Mutating a nanobody against a LuxR family response regulator

The target is a LuxR family DNA-binding response regulator from Bacillota, possibly just one domain of it: MNVIIVDDDRLVVSSLNTILETDPEIRVVGSGYSGAEALHLCQRLCPDLLLIDIRMDGLSGIEAAKRLMNQNPKAKYCF

The starting nanobody, numbered sequentially along its chain: QVQLQESGGGSVQAGGSLKLSCAASGRTSSIKTMGWFRQAPGQDREFVATINRNGVTDYADSVKGRFTISRDNAKNTGYLQMNSLKPEDTAVYYCAADEVYSAYFPDSYDYWGQGTQVTVSS

Co-folded model of the target and the binder:
Amino acid sequence: MNVIIVDDDRLVVSSLNTILETDPEIRVVGSGYSGAEALHLCQRLCPDLLLIDIRMDGLSGIEAAKRLMNQNPKAKYCF
Amino acid sequence: QVQLQESGGGSVQAGGSLKLSCAASGRTSSIKTMGWFRQAPGQDREFVATINRNGVTDYADSVKGRFTISRDNAKNTGYLQMNSLKPEDTAVYYCAADEVYSAYFPDSYDYWGQGTQVTVSS
Repeated sequence: MNVIIVDDDRLVVSSLNTILETDPEIRVVGSGYSGAEALHLCQRLCPDLLLIDIRMDGLSGIEAAKRLMNQNPKAKYCF
Repeated sequence: QVQLQESGGGSVQAGGSLKLSCAASGRTSSIKTMGWFRQAPGQDREFVATINRNGVTDYADSVKGRFTISRDNAKNTGYLQMNSLKPEDTAVYYCAADEVYSAYFPDSYDYWGQGTQVTVSS
């Protein structure tokens, strides 16, 4: 399962990456720090799952999820 | 705690090839992503290519099919093979690395080399 992690806190991204790597079924394929990066990463990498913080500045997780679901309806999202 | 050193830059005629190297030292086991960026005079740093420890690679559309990124984990060295070079490829090329799966955005990378000049003449 290909996963992207997006959070504006680098420590959160690093911690989630470490936690997810304990599961051999999970492959982290990209990380980003903003909603705009989340959109770009998903367009280029087409993940199975996006982990995204809803409290990020600029583009909220809810707004990013709406845009991503329109662009990538087959992907799963976790907020 | 990671230092990056680029090499392999230089001058070449249009249509030619160059291979850039990026040697990493320090806490190299923590590196998950390596990337190449370039900056022409008066321009912002531009994404060129990325490779991560999970084997994911991607390229800027302007270089796709001409450039190939690779890495040798045993030597802690990344490479950028640049074929069919054009005058538009003239820039300072920067190696970057990060401890997470950063990919396309220069602000996402913590470690940077000093850059190597690539000049392509018509």

All structures and outcomes here are computed predictions, untested by experiment.

In round 1, what happens when the nanobody's CDR3 takes Asp98 to Glu and Phe105 to Val?

Result: The pair is predicted to diminish binding. Asp98 forms a salt bridge with target Arg10, and Phe105 rests against target Glu37 and His40. Glu lengthens the acid's reach and Val removes the ring, but the variant cannot be placed reliably, so either could be responsible.

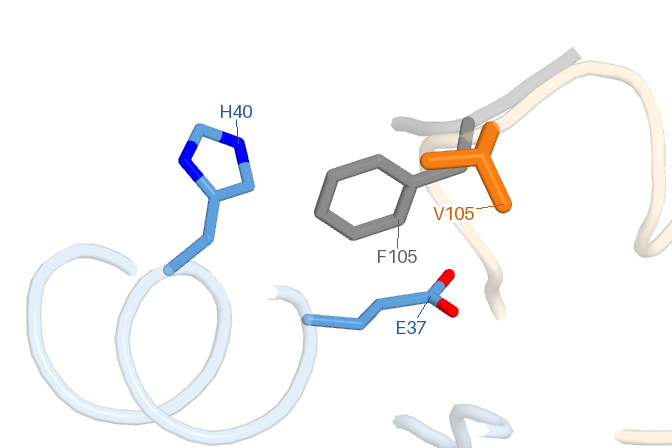
Phe105 to Val near target Glu37 and His40, with the old side chain gray, the new one orange and target residues blue. Here and below, any dashes link polar atoms that lie close in one sampled model; the description keeps to bonds found in a majority of the models.

Round 2 returns to the starting design as parent. How do Tyr101 to Gly and Ser102 to His, both in CDR3, fare?

Result: They are computed to be unfavorable. Tyr101 lies against target Asn17, Val28 and Gly30, hydrogen bonds to Glu21 and pairs backbones with Ser31, whereas Ser102 only grazes target Ser31 and Tyr33. No dependable pose emerges, plausibly because Gly removes a well-connected side chain and loosens the loop.

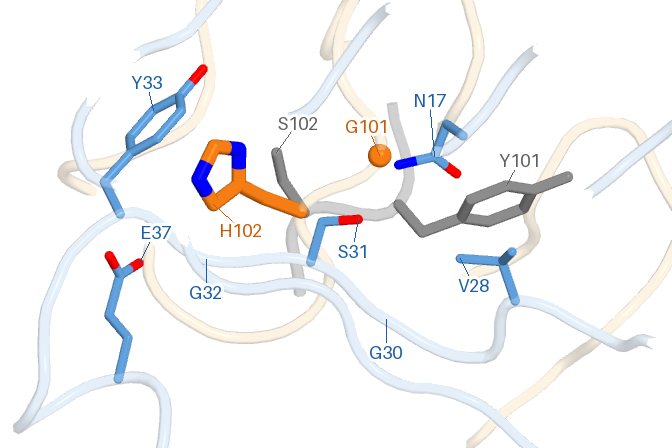
Tyr101 to Gly and Ser102 to His near target Asn17, Val28, Ser31 and Tyr33.

What does round 3 bring with Tyr101 to Lys and Phe105 to Glu?

Result: Predicted binding diminishes, and the binding mode is uncertain. Lys might pair with target Glu21, but it lacks tyrosine's flat packing surface. Glu105 could meet repulsion from target Glu37.

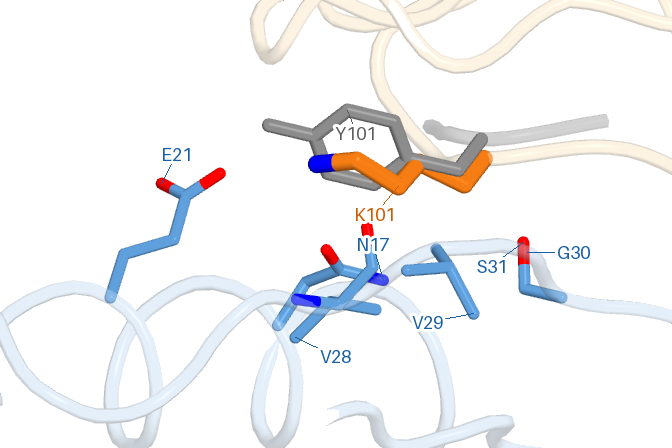
Tyr101 to Lys near target Asn17, Glu21, Val28 and Ser31.

Round 4 tries Ser102 to Ile and Ala103 to Glu in CDR3. What follows?

Result: The computed effect is unfavorable. Both original residues make only glancing contact, Ala103 with target Ser31 and Leu41. An acid beside leucine may be costly, though without a trustworthy pose that remains a guess.

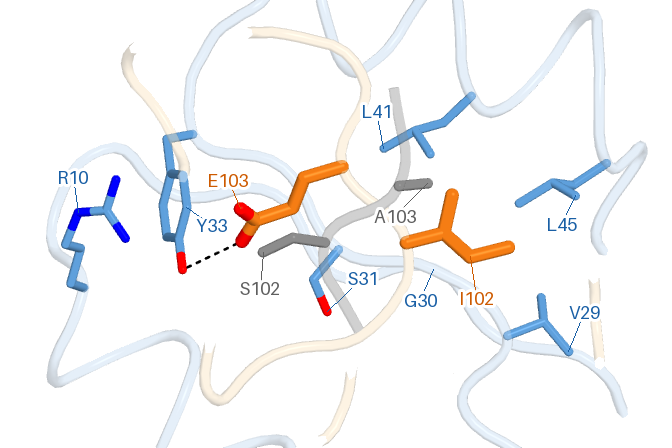
Ser102 to Ile and Ala103 to Glu near target Ser31, Tyr33 and Leu41.

How does round 5 turn out, with Ser102 to Phe and Tyr104 to Phe in CDR3?

Result: These mutations are predicted to diminish binding. Tyr104 sits against target His40, Leu41, Arg44 and Leu45, and Phe removes only its hydroxyl, while position 102 gains a bulky ring. The variant has no clear placement, so the old contacts cannot settle which change matters.

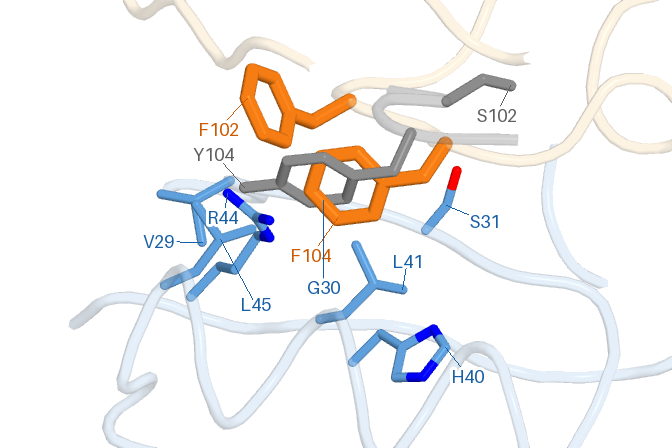
Tyr104 to Phe and Ser102 to Phe near target Ser31, His40, Leu41 and Arg44.

In round 6, what is the effect of Asn54 to Trp in CDR2?

Result: It is predicted to boost binding, and this variant becomes the parent. Like Asn, Trp touches target Arg27 and hydrogen bonds to the backbone of Val28, although a backbone hydrogen bond to Arg27 goes. Nanobody Asn52 and Val56 also lose their contacts with target Val29, and Ser108 its hydrogen bond to target Glu37. The gain comes despite these losses, perhaps because the broad indole covers arginine's long side chain better.

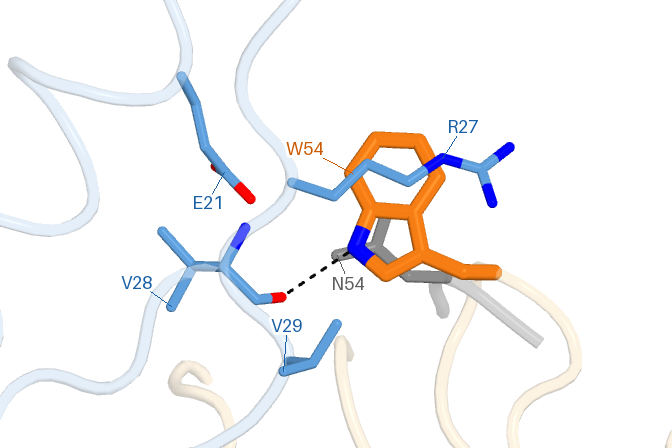
Asn54 to Trp near target Arg27, Val28 and Val29.

What becomes of this parent in round 7, given Tyr101 to Glu and Asp107 to Ile in CDR3?

Result: Predicted binding diminishes sharply, and no reliable pose is found. Glu101 would put an acid where tyrosine hydrogen bonds to target Glu21, a likely source of repulsion. Asp107 contacts target Arg10 through its backbone, which Ile could keep in principle, though the negative charge is gone.

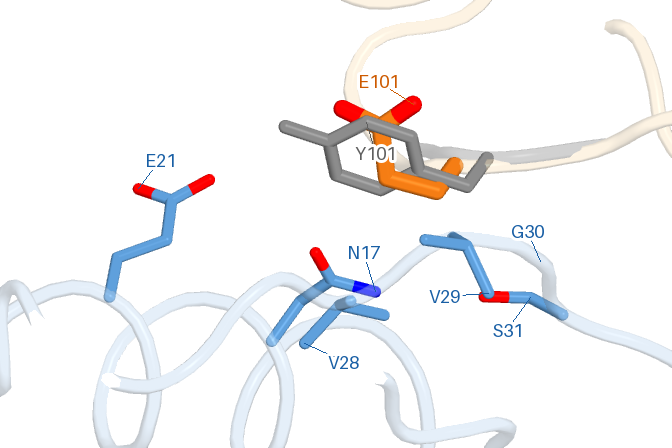
Tyr101 to Glu near target Asn17, Glu21, Val28 and Ser31.

Round 8 combines Ser102 to His with Ser108 to His in CDR3. How do they do?

Result: The combination is computed to be favorable, and both are carried forward. His102 turns a faint touch into packing against target Ser31 and Tyr33, with a hydrogen bond to Tyr33. His108 keeps serine's contact with Tyr33 and adds hydrogen bonds to target Arg10 and Glu37. Nanobody Val100 and Tyr101 give up some packing.

Histidine offers both a ring and polar nitrogens, which seems to suit this patch, though the credit is shared. His102 also appeared in round 2, pointing to Gly101 as the likelier problem there.

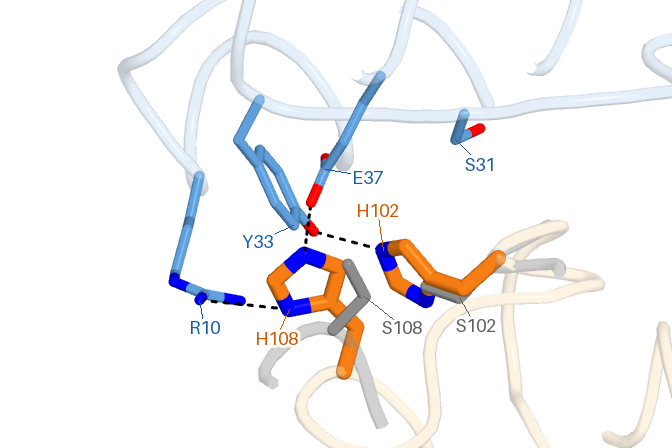
Ser108 to His and Ser102 to His near target Arg10, Ser31, Tyr33 and Glu37.

In round 9, what comes of Asn52 to Lys in CDR2 and Tyr104 to Asp in CDR3?

Result: Together they are predicted to boost binding, giving a new parent. Lys52 lies against target Val29, which Asn hardly reached. Asp104 gives up tyrosine's contacts with target Leu41 and Leu45, but still touches His40 and Arg44, now hydrogen bonding to the first and forming a salt bridge with the second. Nearby contacts shift: nanobody Asp61 loses its own bridge to Arg44, and Trp54 trades its hydrogen bond to target Val28 for packing. Charge matching may help, but neither mutation is tested alone.

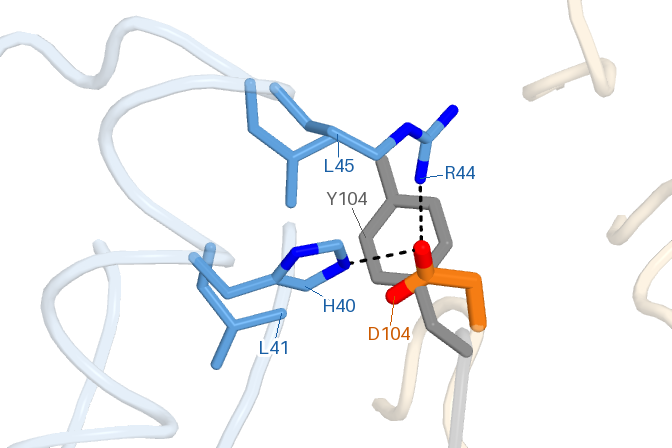
Tyr104 to Asp near target His40, Leu41, Arg44 and Leu45.

What happens in round 10 with Tyr101 to Lys and His108 to Asp?

Result: The pair is computed to be highly unfavorable, and its placement is unresolved. Lys again removes the ring lying against target Glu21 and Val28. Asp108 replaces a hydrogen-bond partner of target Glu37 with a like charge, so both changes could hurt.

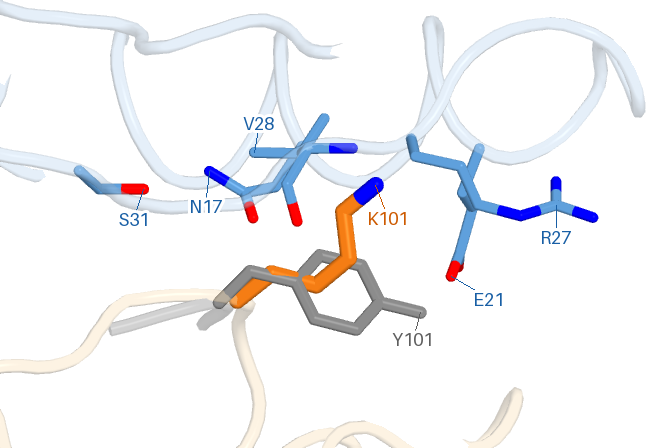
Tyr101 to Lys, laid onto the parent's pose, near target Asn17, Glu21, Val28 and Ser31.

Round 11 pairs Asp58 to His in CDR2 with His102 to Tyr. What is the outcome?

Result: Binding is predicted to diminish greatly, with no convincing pose. His58 cannot reproduce aspartate's salt bridge to target Arg44, and Tyr102 may be too large for the place histidine occupies against target Tyr33.

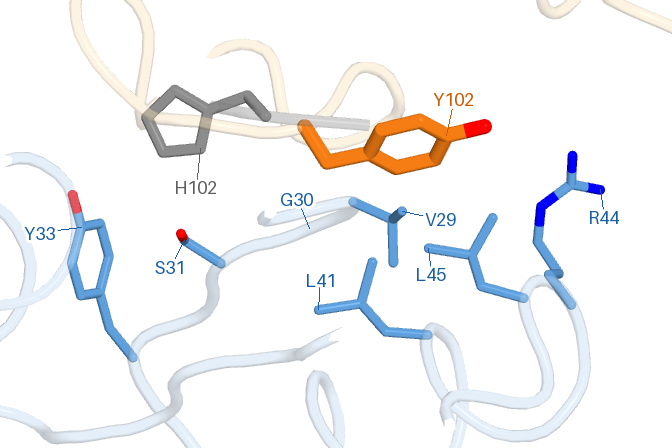
His102 to Tyr near target Ser31, Tyr33 and Leu41.

How do Asp104 to Asn and Phe105 to Leu fare in round 12?

Result: They are computed to be strongly unfavorable. Asn keeps aspartate's shape but lacks the charge that pairs with target Arg44. Leu stays hydrophobic but lacks the flat face that Phe presents to target Glu37, His40 and Leu41. Either loss may matter, and the pose is too uncertain to say more.

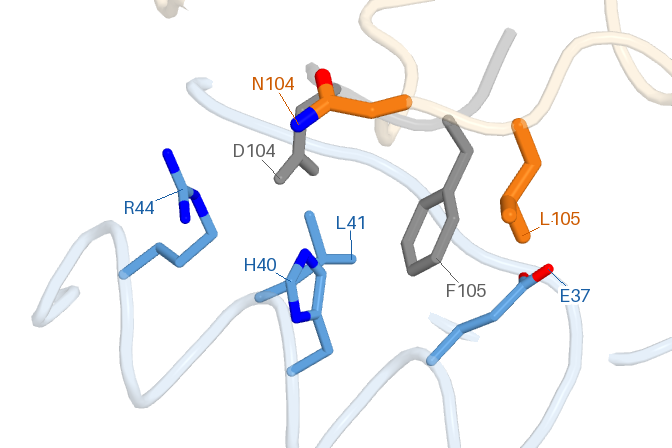
Phe105 to Leu and Asp104 to Asn near target Glu37, His40, Leu41 and Arg44.

In round 13, what do Asp58 to Trp and Ala103 to Ile do?

Result: They are predicted to diminish binding. Trp58 packs against target Arg44 and Leu45, and Ile103 reaches target Leu41 and Leu45, which Ala only brushed. Nanobody Lys52 even gains a hydrogen bond to the backbone of target Val29. However, the Asp58 salt bridge disappears and Asp104 loses its packing against Arg44, suggesting that added hydrophobic contact does not repay those losses.

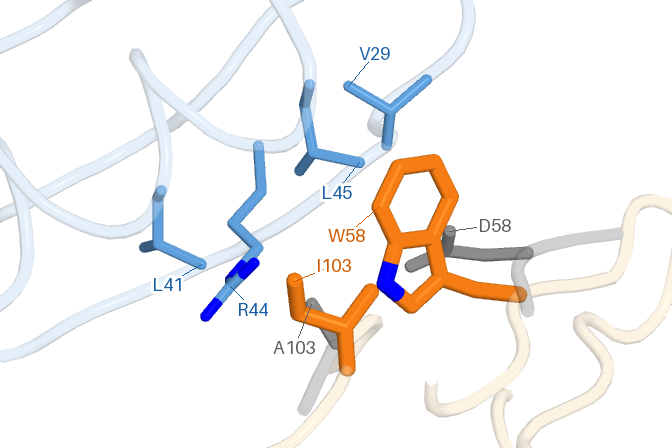
Ala103 to Ile and Asp58 to Trp near target Leu41, Arg44 and Leu45.

What does round 14 give with Asp104 to Tyr and His108 to Gly?

Result: Predicted binding diminishes steeply, leaving no well-defined pose. Restoring Tyr104 forfeits the salt bridge to target Arg44, and Gly108 has no side chain to offer target Tyr33 or Glu37. Earlier parents held a pose with Tyr104, so that residue alone may not explain the drop.

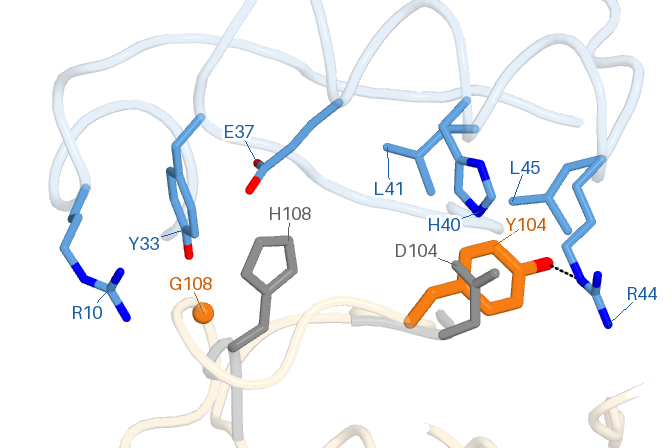
Asp104 to Tyr and His108 to Gly near target Tyr33, Glu37, His40 and Arg44.

Round 15 introduces Asp58 to Tyr and Asp104 to Glu. How does this variant compare?

Result: It is computed to be much less favorable than the parent. Glu104 preserves aspartate's interactions with target His40 and Arg44, while Tyr58 exchanges its salt bridge to Arg44 for contact with target Leu45. That lost bridge is the likelier cause, consistent with rounds 11 and 13, although the longer Glu could also introduce strain.

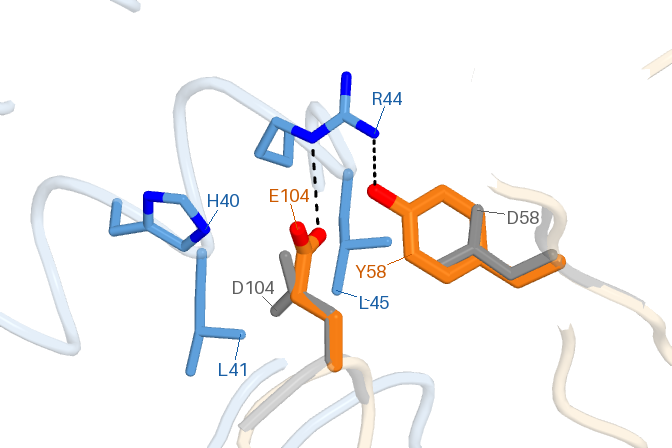
Asp104 to Glu and Asp58 to Tyr near target His40, Arg44 and Leu45.

In round 16, what follows from Lys52 to Gln and Tyr101 to Gln?

Result: The mutations are predicted to diminish binding severely, and the variant cannot be positioned with confidence. Gln52 is shorter than the lysine that touches target Val29. Gln101 could still hydrogen bond to target Glu21, but probably cannot replace the ring's packing.

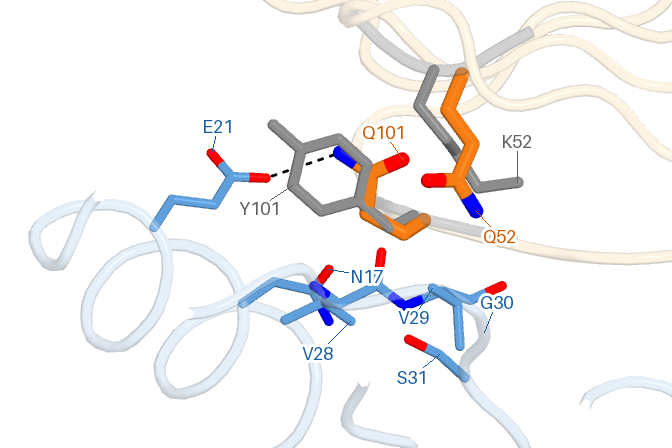
Tyr101 to Gln and Lys52 to Gln near target Glu21, Val28, Val29 and Ser31.

The best design overall comes from round 9 and carries Lys52, Trp54, His102, Asp104 and His108: QVQLQESGGGSVQAGGSLKLSCAASGRTSSIKTMGWFRQAPGQDREFVATIKRWGVTDYADSVKGRFTISRDNAKNTGYLQMNSLKPEDTAVYYCAADEVYHADFPDHYDYWGQGTQVTVSS

It is computed to be far more favorable than the start, with moderate confidence in its modelled interface.

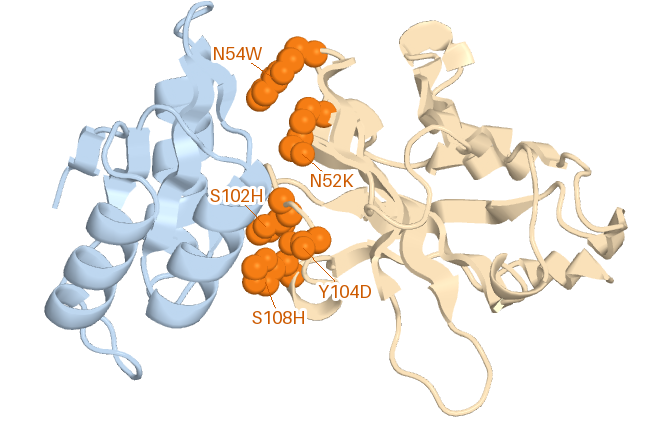
The whole final complex, with the target pale blue, the nanobody pale orange and side chains that differ from the start as orange spheres.

For this target, the predictions favor an aromatic, hydrogen-bonding Tyr101 against target Glu21 and Val28, with its backbone paired to Ser31. They favor acids at nanobody positions 58 and 104 around target Arg44, and a Phe105 ring over target Glu37, His40 and Leu41. Histidines at 102 and 108 suit target Tyr33, with His108 also bonding to Glu37. Trp54 covers target Arg27 and Val28, and Lys52 meets target Val29. Nanobody Lys32 and Arg53, never varied, supply salt bridges to target Glu21.

The predictions argue against removing the rings at 101 and 105, trading Asp58 for aromatic bulk, or adding acids beside target Glu21 and Glu37. Only Trp54 was tested alone, so the other preferences are inferred from paired mutations.